The target is a DUF1488 family protein from Noviherbaspirillum: MANAQTVNARNPGLWISIKINADEFVVLLSDEALRKRFMDQSVGATPRAAYRKHRKLIDEVARRKFLQGCPRPITVGVDDFN

Starting antibody Fv, numbered sequentially along each chain: VH: QVQLVQSGAEVKKPGSSVKVSCKASGGSFSKHAISWVRQAPGQGLEWMGWIIPSQDVTNYAQKFQGRVIITADESSNTAYMELNSLKSEDTAVYYCAKNQKFYSDSSSTFLTLTFGIWGQGTMVTVSS VL: DIVLTQTPLSLPVSLGDQASISCRSSQSLLDSDGDIYLHWYLQKPGQSPKLLIYKVSNRASGVPDRFSGSGSGTDFTLKISRVEAEDLGVYFCSQSYGFESVTFGAGTKLELK

A model of the two together, with the target as the first chain:
């Protein structure tokens, strides 16, 4: 068995688990994507609140990347939202 | 109903390596974080690192960086922890543990490093 | 690293007593969403640790309601309203802030007088 890719000690973003049919996968939602695309300047904006507010769009992007067979680790970054 | 079953006790000499296995039964672990935690005799708990098998991603505690290798084999539902350059202070019980999730809804969850399921532990004794 | 300091390290009790265990964090465990990543585990003699309470005050499945957790920011308490024999063992607090690392307190041994 080969060792998996080591991430740095800090993981800037949210680790989420998303269901696909009867299965699920874990993905890193980058802090940059949350902050730049989804955390507007309104009062009370937080990373989890931004994810909850935009969950449908974010989860669909994550599912698409998973189903396309993107290389691991699969992340959702700012460039995934055009 | 998931159970984590670990490999048996080992006696090792200083300078050698040990590889402990952790097999999940009654369910899959590949979509979760699996951590390794050790406990020296009469001492507290010390987290060593985690792997997310479905992402092929690891994260190691700084103390063990460079000496620990955590791997997983999804086809056998088994995780492994290898500790190199063993010293007498590495004598401990080594546990694998599966993280708990907090559900945000039926389709997604936030992950945490909160260990809801633990293996039975593997004693590793390092002595001359 | 975040350091967790437990007091006392040993807590002798009689069955039926109330017990209180403190855990202090070297820095706040409150995240921007208002979650606090402080957890409690019980390790009975000869057994693996078991999750008791997560995120300060949430009892894990099957944990009796005589166990309660409280606290804020850096100061946390585990209470047992009426100690039973099955409650004896070592209690560890743990932090998991940021999914990047985990640290544990040194443990508090709950034992009979």

Nothing here was measured in a lab: every structure and outcome is a computed prediction.

## Variant 1

Light-chain Phe99Tyr, in CDR-L3, scores level with the parent sequence, meaning the best design so far. Phenylalanine rests against target Trp15, whereas tyrosine only grazes target Gly13. The added hydroxyl brings no evident benefit, so phenylalanine stays.

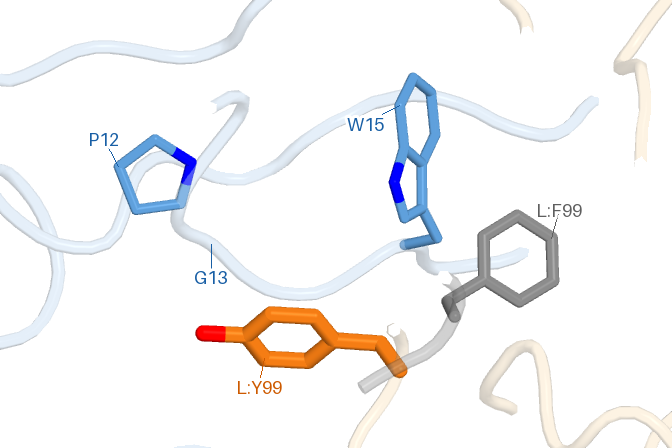
Light-chain Phe99Tyr near target Gly13 and Trp15, with the old side chain gray, the new one orange and target residues blue. Throughout, dashed lines are the polar contacts of just the one model drawn; the description keeps to bonds found in a majority of the models.

## Variant 2

Heavy-chain Lys101His, in CDR-H3, leaves the score essentially unchanged and is not kept. Lysine hydrogen-bonds to target Ser17 and forms a salt bridge with Glu24; the shorter, mostly neutral histidine makes no stable contact. Those bonds appear dispensable.

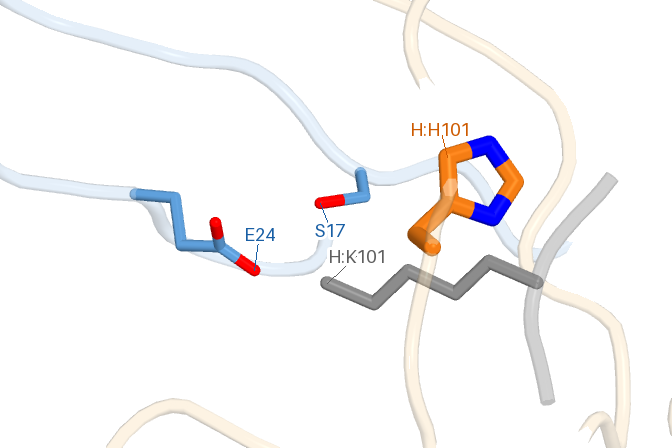
Heavy-chain Lys101His with target Ser17 and Glu24.

## Variant 3

Heavy-chain Thr58Val and Thr109Tyr together score above the parent sequence, and both carry forward. In CDR-H2, valine keeps the backbone hydrogen bond to target Val7, adds one to Gln5, and packs against Ala4 and Thr6. In CDR-H3, tyrosine keeps the backbone pairing with target Ser17, while its longer side chain lies against that residue and hydrogen-bonds to it and Glu24. Either change could explain the gain.

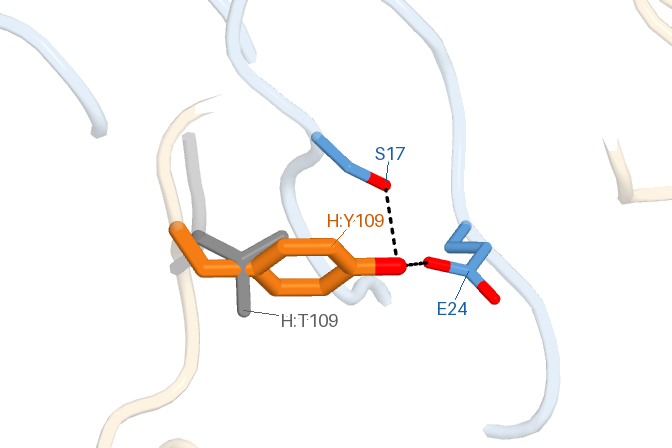
Heavy-chain Thr109Tyr with target Ser17 and Glu24.

## Variant 4

With heavy-chain Ile51Leu and Val57Arg, both in CDR-H2, the variant scores far below the parent sequence. Leucine loses isoleucine's contact with target Ala4. Arginine still touches target Pro73 but trades Val7 for Trp15, and heavy-chain Val58 leaves target Thr6. The pair may loosen the hold on the target's N-terminal segment.

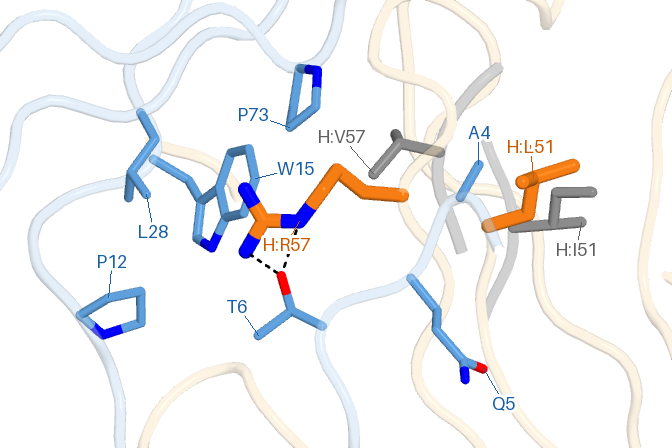
Heavy-chain Ile51Leu and Val57Arg near target Ala4, Thr6, Trp15 and Pro73.

## Variant 5

Heavy-chain Asp56Tyr plus light-chain Tyr37His scores below the parent sequence. The new CDR-H2 tyrosine reaches target Ala4 and Arg72 but gives up aspartate's backbone bond to Gln5. In CDR-L1, the smaller histidine loses the packing against target Arg48. CDR-H3 also sheds bonds to target Lys19 and Tyr51, so the cost is hard to localize.

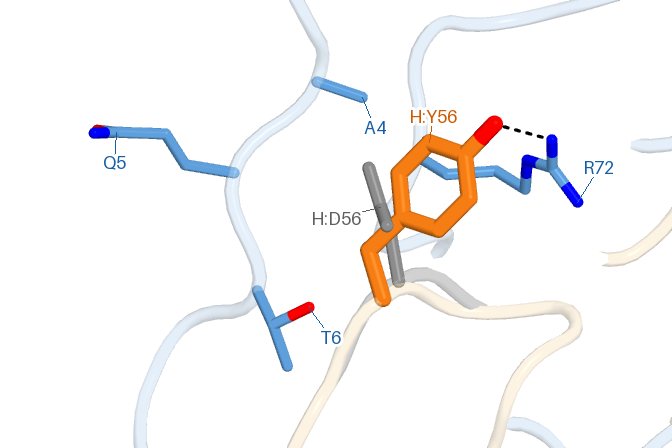
Heavy-chain Asp56Tyr near target Ala4, Gln5 and Arg72, with the old binder overlaid on the new pose.

## Variant 6

Combining heavy-chain Lys31His and Ser108Gly puts the score below the parent sequence's. In CDR-H1, histidine exchanges a salt bridge with target Asp23 for packing against Glu24 and Phe25. In CDR-H3, serine sits against target Ile18 and hydrogen-bonds to Tyr51, Arg55 and Asp59. Glycine, lacking a side chain, loses that network, plausibly contributing to the drop.

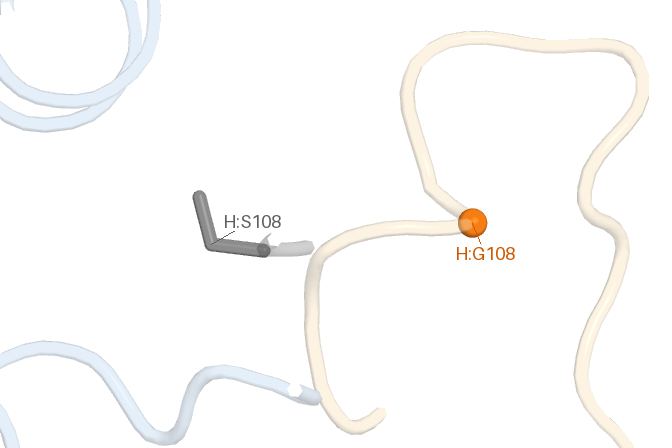
Heavy-chain Ser108Gly, with the old binder overlaid on the new pose and no target residue near enough to draw.

## Variant 7

Heavy-chain Ser54Ala with Leu111Phe also scores below the parent sequence. The CDR-H2 alanine preserves the backbone bond to target Arg72. The CDR-H3 phenylalanine retains target Trp15 and Val26 but loses leucine's contacts with Ile16 and Ser17. A rigid ring may fit this strand less well, although the changes are not tested separately.

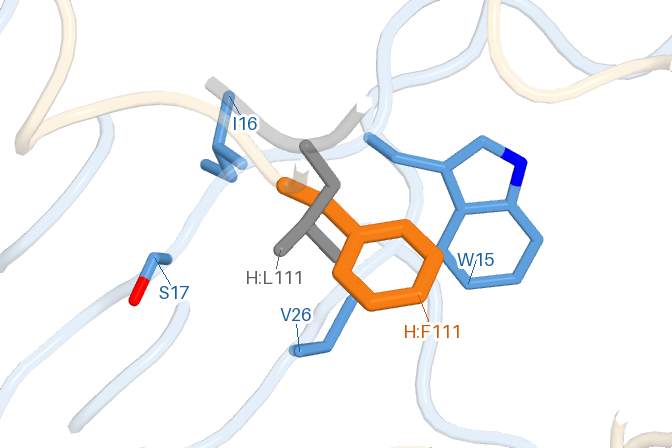
Heavy-chain Leu111Phe with target Trp15, Ile16, Ser17 and Val26.

## Variant 8

Heavy-chain Ile52Phe and Tyr109Gln land far below the parent sequence. The CDR-H2 phenylalanine touches target Val26, as isoleucine does. Glutamine keeps only the backbone pairing with target Ser17, losing tyrosine's packing and its side-chain bonds to Ser17 and Glu24. Losing the ring may matter, but so may the extra bulk at heavy-chain 52.

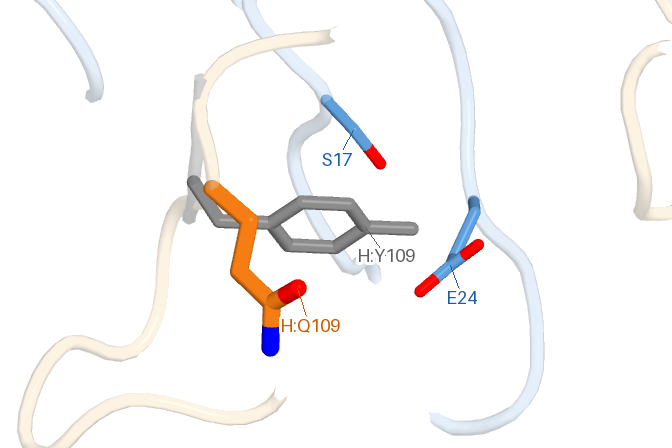
Heavy-chain Tyr109Gln with target Ser17 and Glu24.

## Variant 9

Heavy-chain Gln55Glu, in CDR-H2, scores above the parent sequence and replaces it. Glutamate is nearly the same shape as glutamine, and keeps both the packing against target Val26 and the hydrogen bond to its backbone. Its negative charge adds a salt bridge with target Arg72, the likely source of the gain.

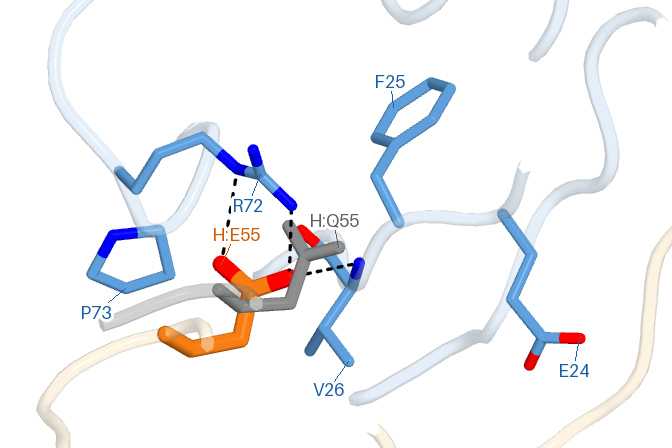
Heavy-chain Gln55Glu with target Val26 and Arg72.

## Variant 10

The CDR-H3 pair of heavy-chain Ser108Thr and Phe110Tyr scores below the parent sequence. Threonine has a hydroxyl too, yet only brushes serine's partners, target Ile18, Tyr51, Arg55 and Asp59; perhaps its methyl group interferes. Tyrosine keeps phenylalanine's contacts with target Ile16, Arg48 and Tyr51 but swaps Arg52 for Leu14.

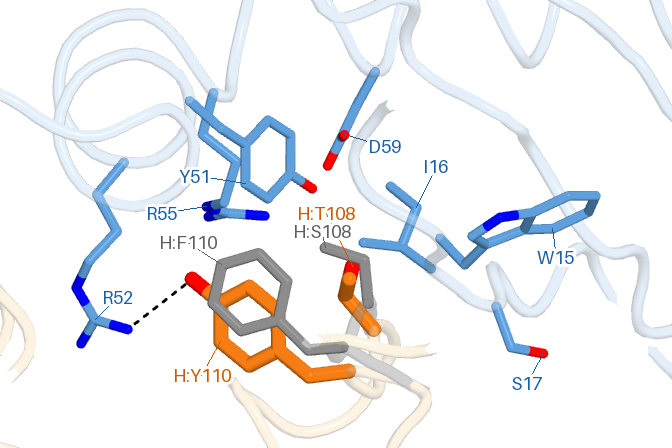
Heavy-chain Ser108Thr and Phe110Tyr near target Ile16, Tyr51, Arg52, Arg55 and Asp59.

## Variant 11

Heavy-chain Ser107Trp and Ser108Lys take the score far below the parent sequence's. Tryptophan keeps the backbone bond to target Lys19 and packs against Ile18 and Asp59, but loses the bond to Arg63. Lysine replaces serine's hydrogen bonds with a salt bridge to target Asp59, bringing positive charge close to Arg55. Crowding and repulsion probably outweigh the new contacts.

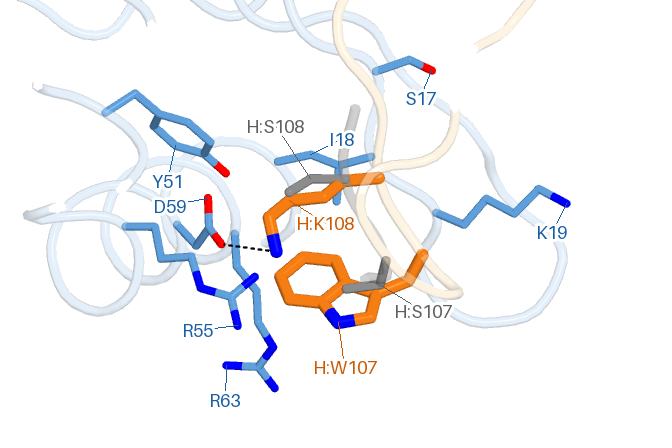
Heavy-chain Ser107Trp and Ser108Lys near target Ile18, Lys19, Arg55, Asp59 and Arg63.

## Variant 12

On its own, heavy-chain Val57Phe scores below the parent sequence. Valine here only skims target Val7 and Trp15, while phenylalanine packs against Trp15 and Pro73. However, heavy-chain Glu55 loses its bond to the target Val26 backbone, suggesting that the ring displaces a useful neighbor.

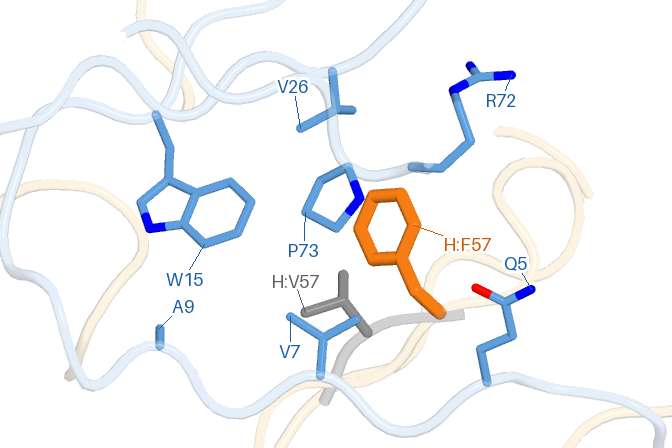
Heavy-chain Val57Phe near target Val7, Trp15, Val26 and Pro73.

## Variant 13

Heavy-chain Ser106Asp with light-chain Asp33Leu roughly ties the parent sequence, and neither is kept. The CDR-H3 aspartate turns a hydrogen bond with target Arg55 into a salt bridge. The CDR-L1 leucine gives up a salt bridge with target Arg52 and packs against Arg48, Ala49 and Arg52. The effects may cancel, or both may be small.

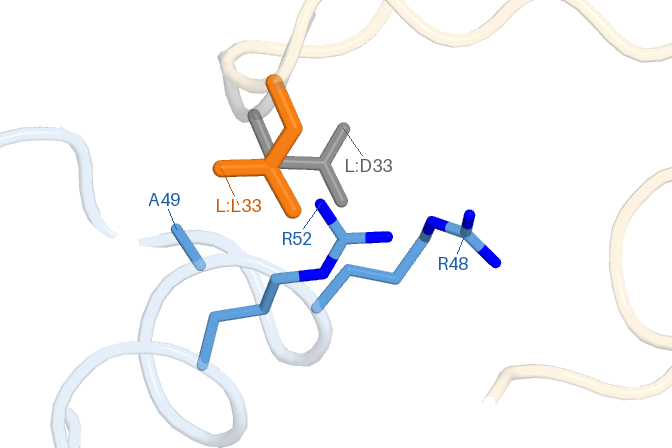
Light-chain Asp33Leu with target Arg48, Ala49 and Arg52.

## Variant 14

A variant carrying heavy-chain Ser104Pro and Ser108Arg scores far below the parent sequence. Neither residue at heavy-chain 104 holds a lasting target contact, and arginine loses all of serine's. Heavy-chain Ser106 and Ser107 also release target Arg55, Lys19 and Arg63. Proline's rigidity or arginine's size and charge could each disturb CDR-H3.

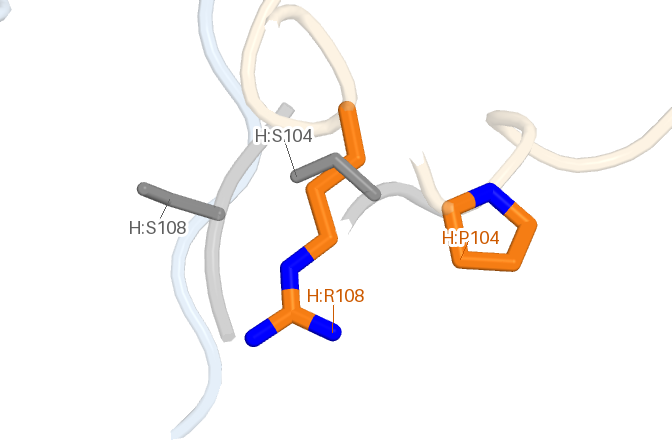
Heavy-chain Ser104Pro and Ser108Arg, with the old binder overlaid on the new pose and no target residue near enough to draw.

## Variant 15

Heavy-chain Tyr109Trp and light-chain Tyr37Arg score about even with the parent sequence, which stays. Tryptophan loses tyrosine's side-chain hydrogen bonds but keeps the backbone pairing and packing with target Ser17, and reaches Lys19. Arginine still lies against target Arg48 despite their like charges. A large ring may matter more at heavy-chain 109 than a hydroxyl does.

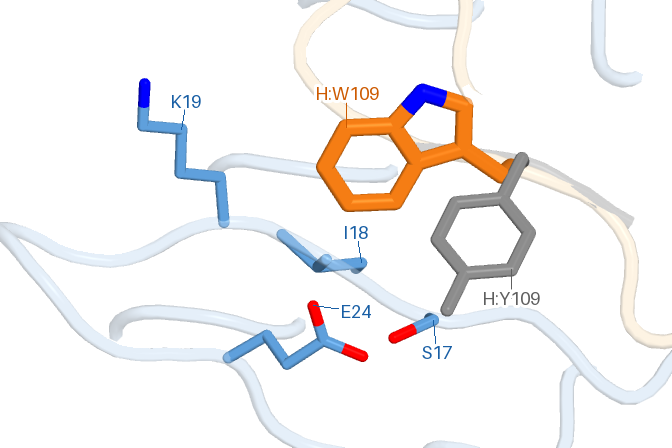
Heavy-chain Tyr109Trp with target Ser17, Lys19 and Glu24.

## Variant 16

Heavy-chain Tyr109His paired with light-chain Glu100Arg falls below the parent sequence. Histidine holds target Ser17 but loses the bond to Glu24, with a smaller ring than tryptophan's to compensate. In CDR-L3, glutamate and arginine both make only glancing contacts near target Trp15. Light-chain Asp35 also loses a salt bridge with target Arg52, leaving the cause uncertain.

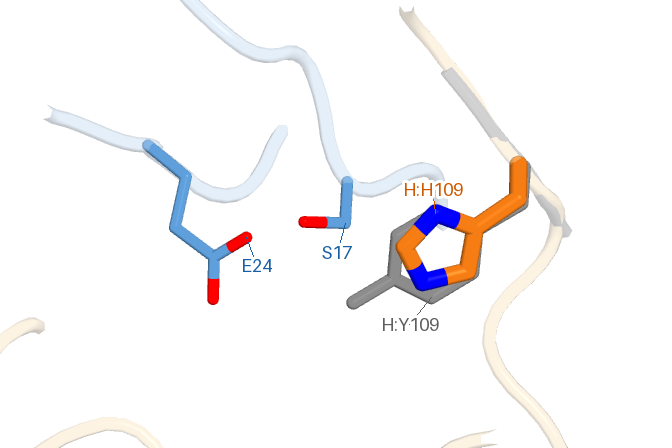
Heavy-chain Tyr109His with target Ser17 and Glu24.

## Variant 17

Heavy-chain Ser108Asn alone scores below the parent sequence. Asparagine merely grazes target Ser17, losing the packing against Ile18 and the bonds to Tyr51, Arg55 and Asp59. This isolates the position, and suggests that polarity is not enough without serine's size and geometry.

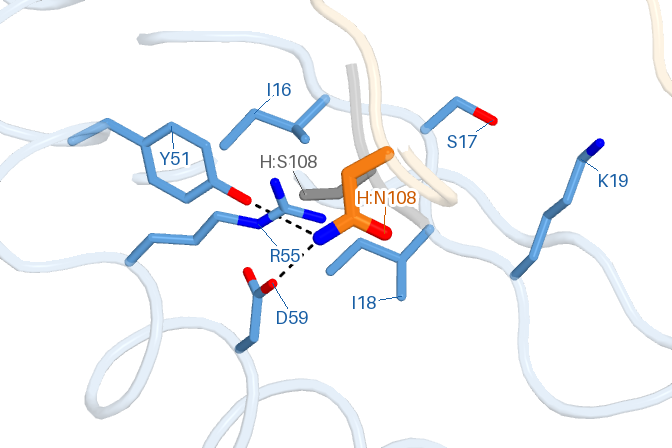
Heavy-chain Ser108Asn near target Ser17, Ile18, Tyr51, Arg55 and Asp59.

## Variant 18

Heavy-chain Phe102Gln and Ser107Asp, both in CDR-H3, score above the parent sequence and are kept. Neither residue at heavy-chain 102 engages the target steadily. Aspartate retains the backbone bond to target Lys19 but loses the bond to Arg63. Negative charge may suit these basic surroundings, but the contacts do not explain the gain.

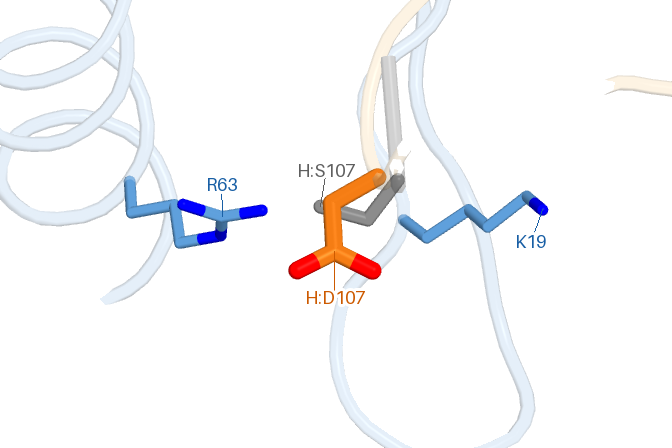
Heavy-chain Ser107Asp with target Lys19 and Arg63.

## The resulting design

Variant 18 is the best overall, carrying heavy-chain Gln55Glu, Thr58Val, Phe102Gln, Ser107Asp and Thr109Tyr. It scores far above the starting design, with a confidently predicted interface.

Its sequence is: VH: QVQLVQSGAEVKKPGSSVKVSCKASGGSFSKHAISWVRQAPGQGLEWMGWIIPSEDVVNYAQKFQGRVIITADESSNTAYMELNSLKSEDTAVYYCAKNQKQYSDSDSYFLTLTFGIWGQGTMVTVSS VL: DIVLTQTPLSLPVSLGDQASISCRSSQSLLDSDGDIYLHWYLQKPGQSPKLLIYKVSNRASGVPDRFSGSGSGTDFTLKISRVEAEDLGVYFCSQSYGFESVTFGAGTKLELK

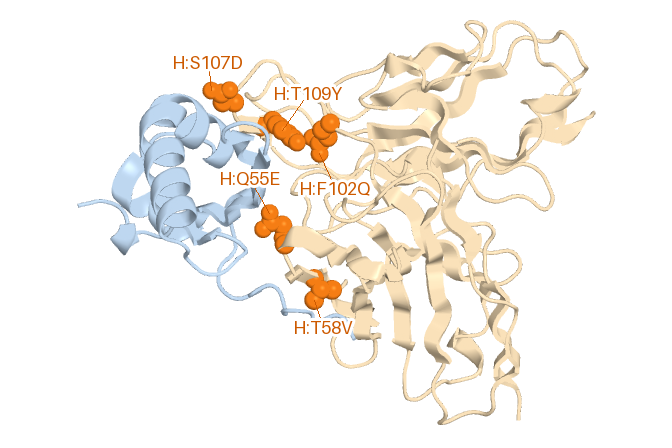
The final complex, with the target pale blue, the binder pale orange and side chains that differ from the start as orange spheres.

## What this target wants

The predictions favor a CDR-H3 that pairs its backbone with target Trp15, Ser17 and Lys19. Within that loop, they favor serine at heavy-chain 108 for target Tyr51, Arg55 and Asp59, and a large aromatic at 109 over target Ser17. Heavy-chain Phe110 and Leu111 supply hydrophobic packing, though the evidence for retaining these two comes from paired changes.

In CDR-H2, the favored arrangement is glutamate at heavy-chain 55 facing target Arg72, with compact valines at 57 and 58 and backbone bonds to the target's N-terminal segment. Light-chain Asp31, Asp33 and Tyr37 meet target Arg48 and Arg52, while heavy-chain Trp50 and light-chain Phe99 cover target Trp15.

The predictions argue against bulk at heavy-chain 57, replacing heavy-chain Ser108, especially with a long positive side chain, and accepting new contacts at the expense of neighboring hydrogen bonds.